The surface this nanobody covers is made of loops on a reactive intermediate/imine deaminase from Bacillota. It includes a stretch rich in glycine, alanine and proline near the start of the chain, where small side chains leave the backbone accessible, and a charged loop near the end.

The target sequence, which may represent one domain of the protein, is: MSLKVLNTEKAPGAIGPYSQGIQAGNLIFTSGQLPLNPTTGELTSDIRSATKQSLENVKNILESAGSSMDKIVKTLIFLKDMNDFAEMNEVYGSYFPTNPPARSAVQVARLPKDAIIEIEAIALV

The starting nanobody is: QVQLQESGGGLVQAGGSLRLSCAASGITISNYAMAWYRQTPGKQRERIAIILWGGITRYVDSVKGRFTISRDDAKNTMYLQMNSLIPEDTAVYYCNLEGEFLSPEDEFWGRGTQVTVSS

Here is the predicted structure of the unmutated complex.
């Protein structure tokens, strides 16, 4: 089995000891995506915009490997505040109009860069 | 105490070159991503170059091919080689640490160094 390291300028670059994404056989694993703008480095603090930015970052990593959002089989969502769940969920749902992936969502004590959301995904190639 | 000190700015003719330095103390820069920003009067700071964890570099389009970011871990110093300078490059240039656990309030900036490119 070979591993392919994914690295696209369309998603935030790694600022620590991790890969943006890894392709292992027919599966792609993304790193957790903070709501950072990949061009400016700016962190989005509104939950609706932040959910969109994190999902766009996931999308761009998947597309760099020839995959797509509809090939996601699992997401994990980390929230700073579970009270944001309904607003997050409205934006999230717009990315998965049919057959949404398996999902876990949890509230955490703190995220990197004091972000309000982090999303990771596992997808088929 | 973490300190970042930029140097190497100055006045240069269009088409010329400058090399900026960012000397760090109180931290080991090889443990961080590091970036160069620039700011013109009345505008927000703009990230123009970054050296990511593991050494990958990225540039905004306006400097790509003309500027090169690098670092020397033995000297704990980051550099920006600026070639083919144009008047639009006139700005104060700042270095900055980027880290997973640095919040916006914990960012470390230098004082900046002025680069002025005359036509």
């Amino acid at each position: 089995m070979s591993l392919k390291v994914l690295n696209t300028e369309k998603a935030p670059g790694a600022i620590g000891p991790y890969s943006q994404g890894i392709q292992a056989g027919n599966l792609i694993f993304t790193s957790g995506q903070l709501p950072l703008n990949p061009t400016t480095g700016e962190l989005t603090s509104d939950i609706r915009s932040a959910t969109k930015q994190s999902l766009e970052n996931v999308k761009n990593i998947l597309e760099s490997a020839g995959s797509s959002m509809d090939k996601i089989v699992k997401t994990l969502i980390f929230l700073k505040d579970m009270n944001d769940f309904a607003e997050m969920n409205e934006v999230y749902g717009s990315y998965f109009p049919t057959n949404p992936p398996a999902r876990s969502a949890v509230q955490v004590a703190r995220l990197p860069k004091d972000a309000i959301i982090e999303i990771e995904a596992i997808a088929l190639v | 105490q973490v300190q970042l000190q930029e140097s190497g700015g100055g006045l240069v003719q269009a088409g010329g070159s400058l090399r900026l330095s960012c000397a760090a103390s109180g931290i080991t820069i090889s443990n961080y991503a590091m970036a160069w920003y620039r700011q013109t009067p009345g505008k927000q700071r703009e990230r123009i170059a970054i050296i990511l964890w593991g050494g990958i570099t990225r540039y905004v389009d306006s400097v790509k091919g003309r500027f090169t970011i690098s670092r020397d871990d033995a000297k704990n110093t980051m550099y920006l080689q600026m070639n083919s300078l144009i008047p639009e490059d006139t700005a104060v240039y700042y270095c900055n640490l980027e880290g997973e656990f640095l919040s916006p309030e914990d960012e470390f900036w230098g004082r900046g160094t002025q680069v002025t490119v005359s036509s």

Residues are numbered sequentially along each chain, not by an antibody scheme. All structures and effects described here are computed, with each effect coming from a comparison of predicted interfaces and none from measurement.

At the outset, the binder's CDR1 and CDR2 lie along target residues N7 to P17, and framework K64 forms a salt bridge with target E9. CDR3 reaches from target I15 to the charged loop, where binder E98 pairs with K113. Each step mutates the template, meaning the best design so far, and is judged against it.

The first step is E100M, and its predicted effect on binding is unfavorable. In CDR3, the glutamate packs against target I15, G16 and Y18, while its backbone hydrogen-bonds to the backbone of K113. Methionine keeps no stable contact. Since even the backbone bond disappears, the glutamate probably helps position the loop.

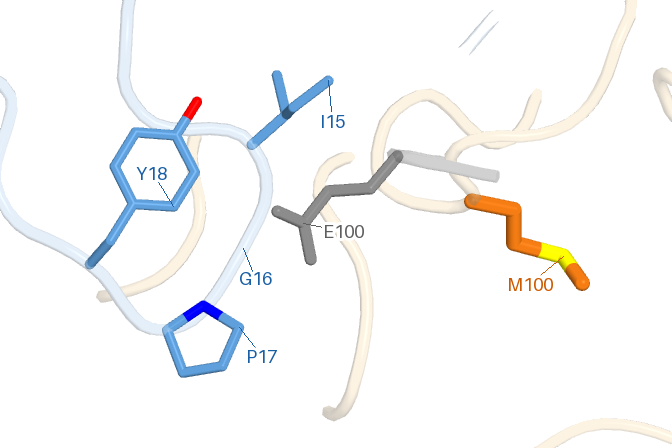
E100M beside target I15, G16, P17 and Y18, with the old side chain in gray, the new one in orange and target residues in blue. The close-ups each come from a single predicted structure, whose polar contacts are dashed; the description keeps to bonds found in a majority of the models.

Applied to this binder, L52W is predicted to be highly detrimental. The CDR2 leucine rests on target G13, but with tryptophan the model finds no reliable binding arrangement. The fused rings may be too broad for this site, although there are no dependable new contacts to check this against.

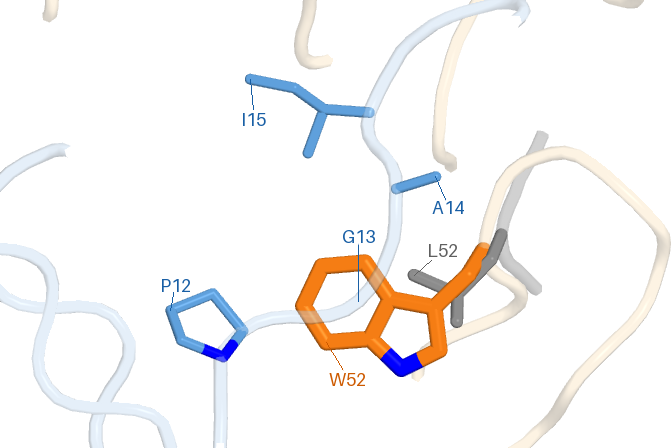
L52W with target P12, G13, A14 and I15.

The F101D variant is predicted to bind better and becomes the template. Both side chains at this CDR3 position only graze target R110, and binder E100 loses its packing on G16, so the contacts do not explain the gain. An acid may suit the basic surroundings better than an underused hydrophobic ring, but no salt bridge appears.

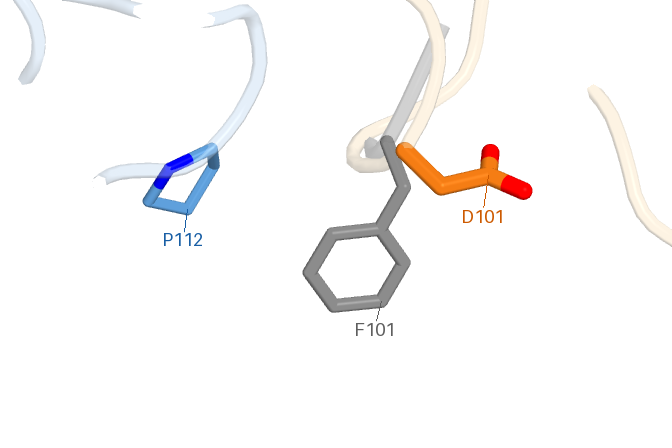
F101D with target P112.

For A33I, the computed effect is strongly unfavorable. The CDR1 alanine packs against target I15, whereas the isoleucine variant cannot be placed on the target with confidence. A branched side chain could add hydrophobic contact, but this particular template may be unable to accommodate it.

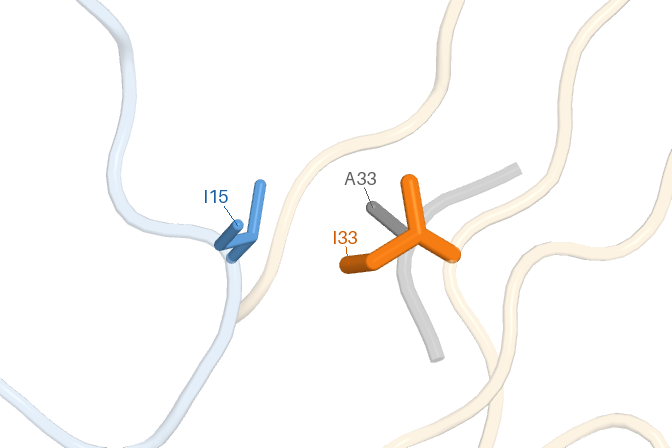
A33I with target I15.

R58L is expected to do substantial harm to binding. The CDR2 arginine hydrogen-bonds to the backbone of target T8 and A11 and packs against E9. Leucine keeps only the packing. A guanidinium group can donate hydrogen bonds to exposed backbone carbonyls, and losing that ability is the likely cost.

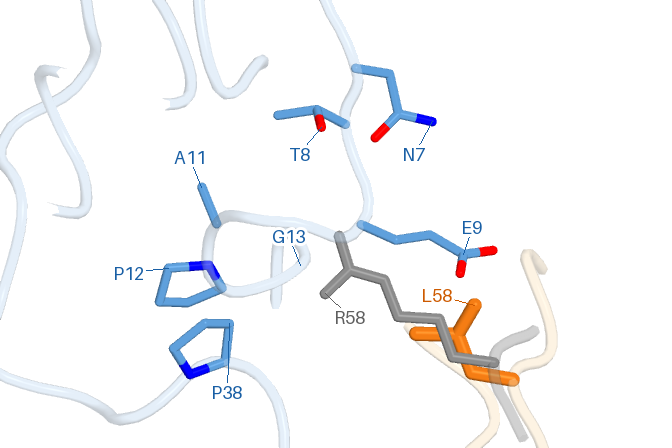
R58L with target N7, T8, E9, A11, P12, G13 and P38.

The W53F/D101S/P104Y variant binds much worse in the prediction. In CDR2, phenylalanine preserves the tryptophan's backbone bond to target A14 and its packing on I15, G16 and P17. In CDR3, serine loses the glancing contact with target R110, and tyrosine gives up the proline's packing on L43 to brush D114. The visible losses are in CDR3, but the blame cannot be assigned to any single mutation.

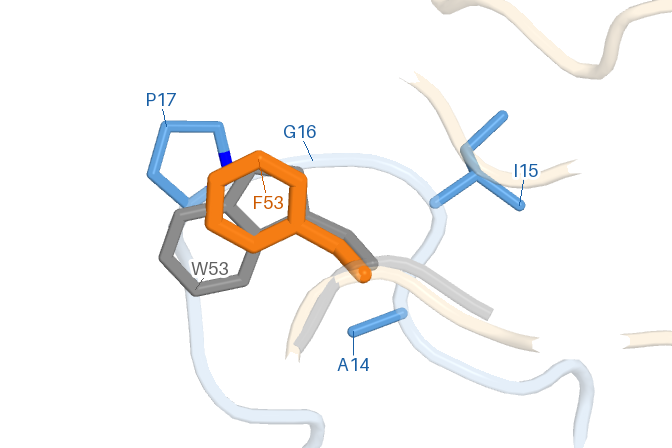
W53F with target A14, I15, G16 and P17.

The modelled effect of E100V is unfavorable. Valine retains the glutamate's packing on target I15 and the backbone bond to K113, but does not reach Y18. Given that methionine also fares worse, a nonpolar side chain seems a poor substitute for an acid near the target's basic loop.

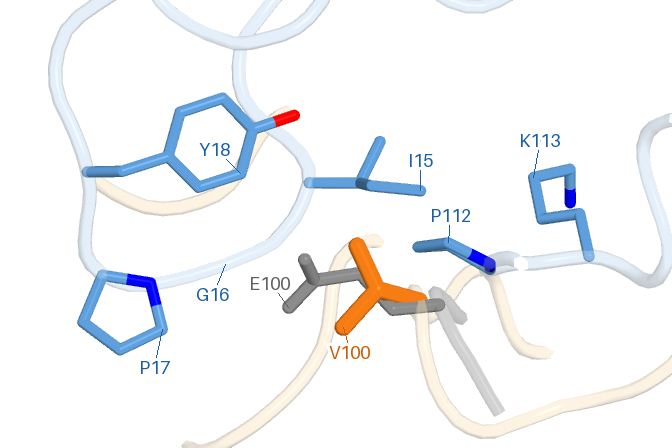
E100V with target I15, G16, P17, Y18, P112 and K113.

L52Y is predicted to benefit binding and is carried forward. Leucine in this template packs on target G13 and A14, and tyrosine extends the contact to I15. Binder R58 also gains a hydrogen bond to the backbone of E9. A single flat ring plausibly covers this low-relief stretch better than leucine, without the breadth of tryptophan.

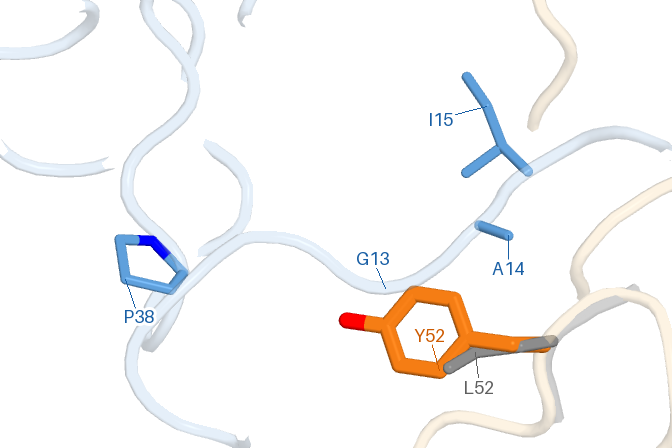
L52Y with target G13, A14, I15 and P38.

The Y52K/R58N/P104F variant is expected to bind far worse. It replaces the ring lying on target G13 to I15, the arginine bonded to the target backbone, and the proline against L43. No trustworthy arrangement of the complex emerges, so their separate contributions remain unknown.

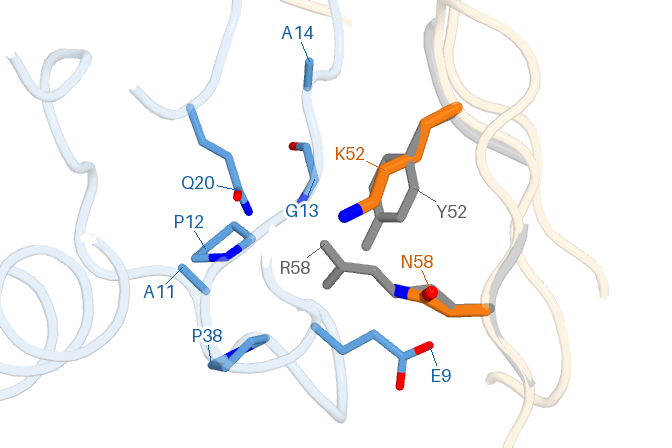
R58N and Y52K, with the variant laid onto the earlier design's pose, beside target E9, A11, P12, G13, A14, Q20 and P38.

For Y52H/R58S/D101S, the predicted effect is strongly unfavorable. Histidine keeps the tyrosine's packing on target G13 but loses A14 and I15. Serine at 58 loses the arginine's bonds to T8, E9 and A11 and scarcely meets E9. At 101, a light touch on R110 becomes a backbone hydrogen bond, which apparently cannot offset the reduced CDR2 contact.

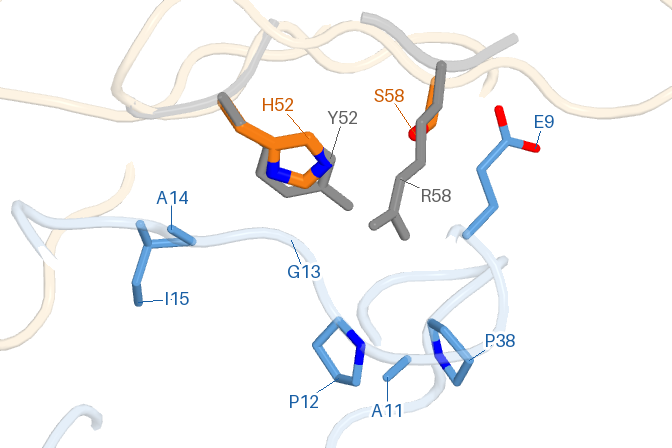
R58S and Y52H with target E9, A11, P12, G13, A14, I15 and P38.

Applied together, Y52N/D101F/S103G are predicted to be very detrimental. The mutations remove the tyrosine's cover of target G13 to I15, restore phenylalanine near R110 and delete the CDR3 serine side chain that packs on D114. The variant's placement is uncertain. Undoing earlier gains at 52 and 101 could be enough, so little can be concluded about the glycine.

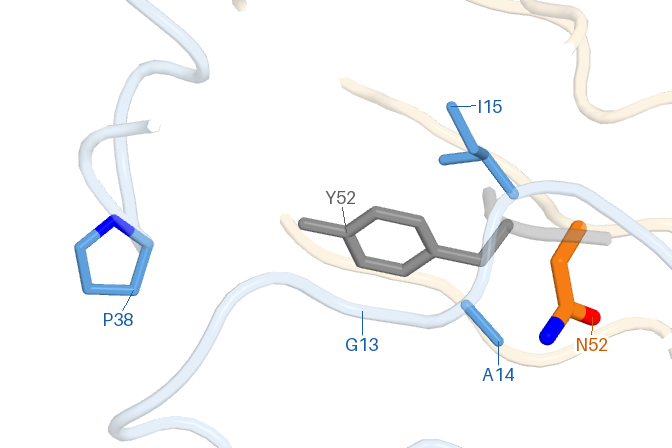
Y52N with target G13, A14, I15 and P38.

The R58E variant binds worse in the model. Glutamate still packs on target E9, but brings a like charge close to it and cannot supply the arginine's backbone bonds. Binder framework R47 also loses its bond to the backbone of T39. Neutral leucine was damaging too, which suggests that the missing hydrogen bonds matter independently of repulsion.

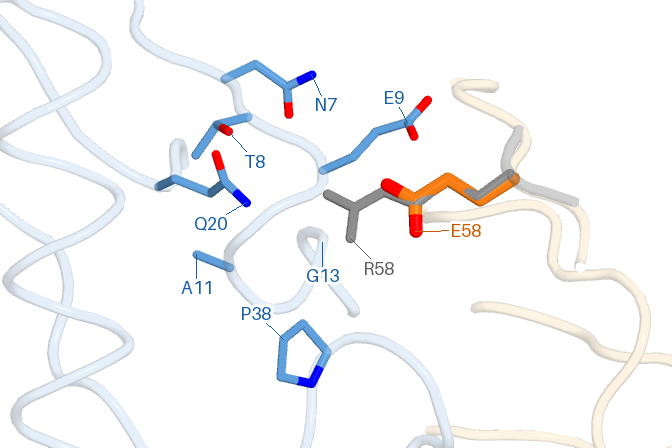
R58E with target N7, T8, E9, A11, G13, Q20 and P38.

E100V, now on the template carrying Y52, has a strongly unfavorable computed effect. Valine keeps target I15 and the backbone bond to K113, and exchanges Y18 for P112. Binder P104 gains packing on K113, but binder E107 loses its salt bridge to that lysine. CDR3 appears to shift, and the new packing does not compensate.

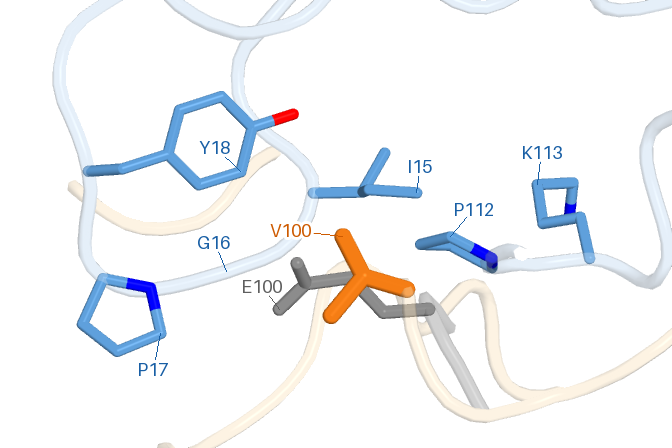
E100V with target I15, G16, P17, Y18, P112 and K113.

A33I/G55N/S103G is predicted to be beneficial and becomes the template. Isoleucine packs on target I15 as alanine did, while CDR2 position 55 has no persistent contact before or after. Glycine at 103 trades packing on D114 for light contact with R110, K113 and D114. Elsewhere, binder W53 gains packing on A14 and D101 gains a backbone hydrogen bond to R110, although E100 leaves Y18 and binder D106 approaches the like charge of D114.

No mutation can be credited alone. A33I was very damaging on an earlier template, so its effect seems to depend on context, perhaps on Y52 or the accompanying mutations.

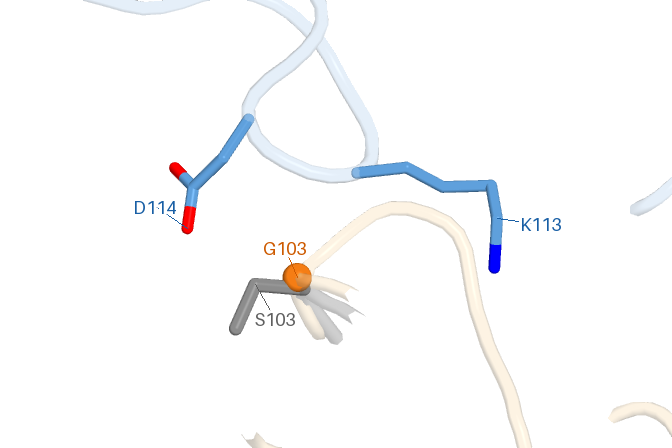
S103G with target K113 and D114.

The D106T variant is predicted to bind far worse. Threonine removes the CDR3 aspartate's unfavorable proximity to target D114 and makes no lasting contact itself. Binder L102 gains packing on P112 and K113, but E100 loses its backbone bond to K113, D101 its bond to R110, and P104 its packing on L43. The aspartate may support the loop's shape, so an apparent charge conflict is not always safe to remove.

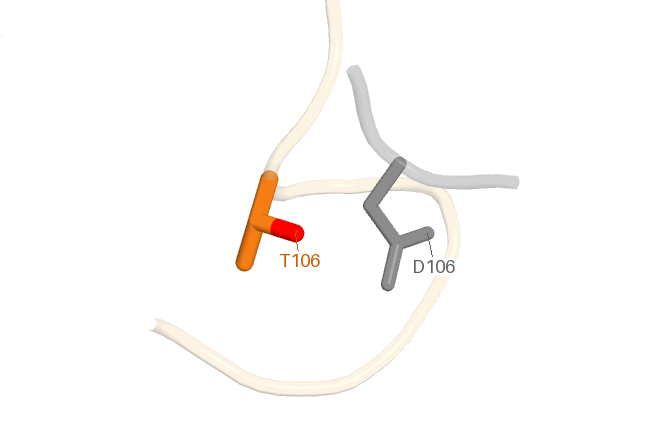
D106T, with the old binder laid onto the new pose and no target residue close enough to be drawn.

The best design overall is A33I/L52Y/G55N/F101D/S103G. Its interface is modelled with confidence, and it is predicted to bind far better than the starting nanobody.

Its sequence is: QVQLQESGGGLVQAGGSLRLSCAASGITISNYIMAWYRQTPGKQRERIAIIYWGNITRYVDSVKGRFTISRDDAKNTMYLQMNSLIPEDTAVYYCNLEGEDLGPEDEFWGRGTQVTVSS

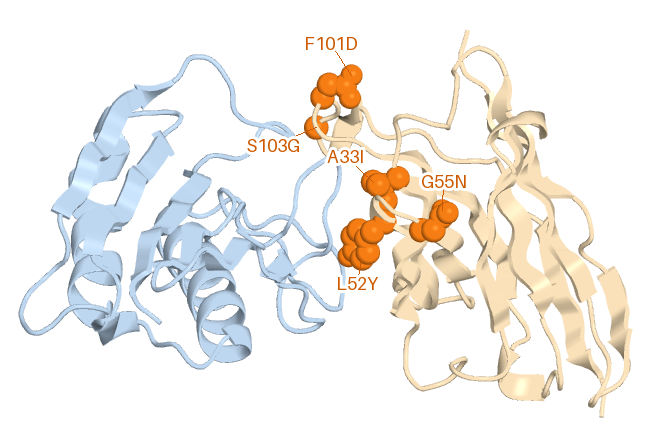
The whole final complex, with the target in pale blue, the binder in pale orange and side chains that differ from the start as orange spheres.

For this target, the predictions favor a CDR2 that reads the exposed backbone: arginine at 58 to hydrogen-bond with target T8, E9 and A11, tyrosine at 52 to lie on G13 and I15, and W53 against A14 to P17. Binder position 33 adds nonpolar packing on I15, with isoleucine supported only in the final combination. Framework R47 bonds to the backbone of target P38 and T39.

In CDR3, they favor an acidic loop that holds its shape. Binder E98 and E107 pair with target K113, E100 and D101 make backbone hydrogen bonds to K113 and R110 respectively, P104 rests on L43, and D106 is best retained. The predictions argue against tryptophan at 52, leucine or glutamate at 58, nonpolar replacements at 100, a return to phenylalanine at 101, and threonine at 106.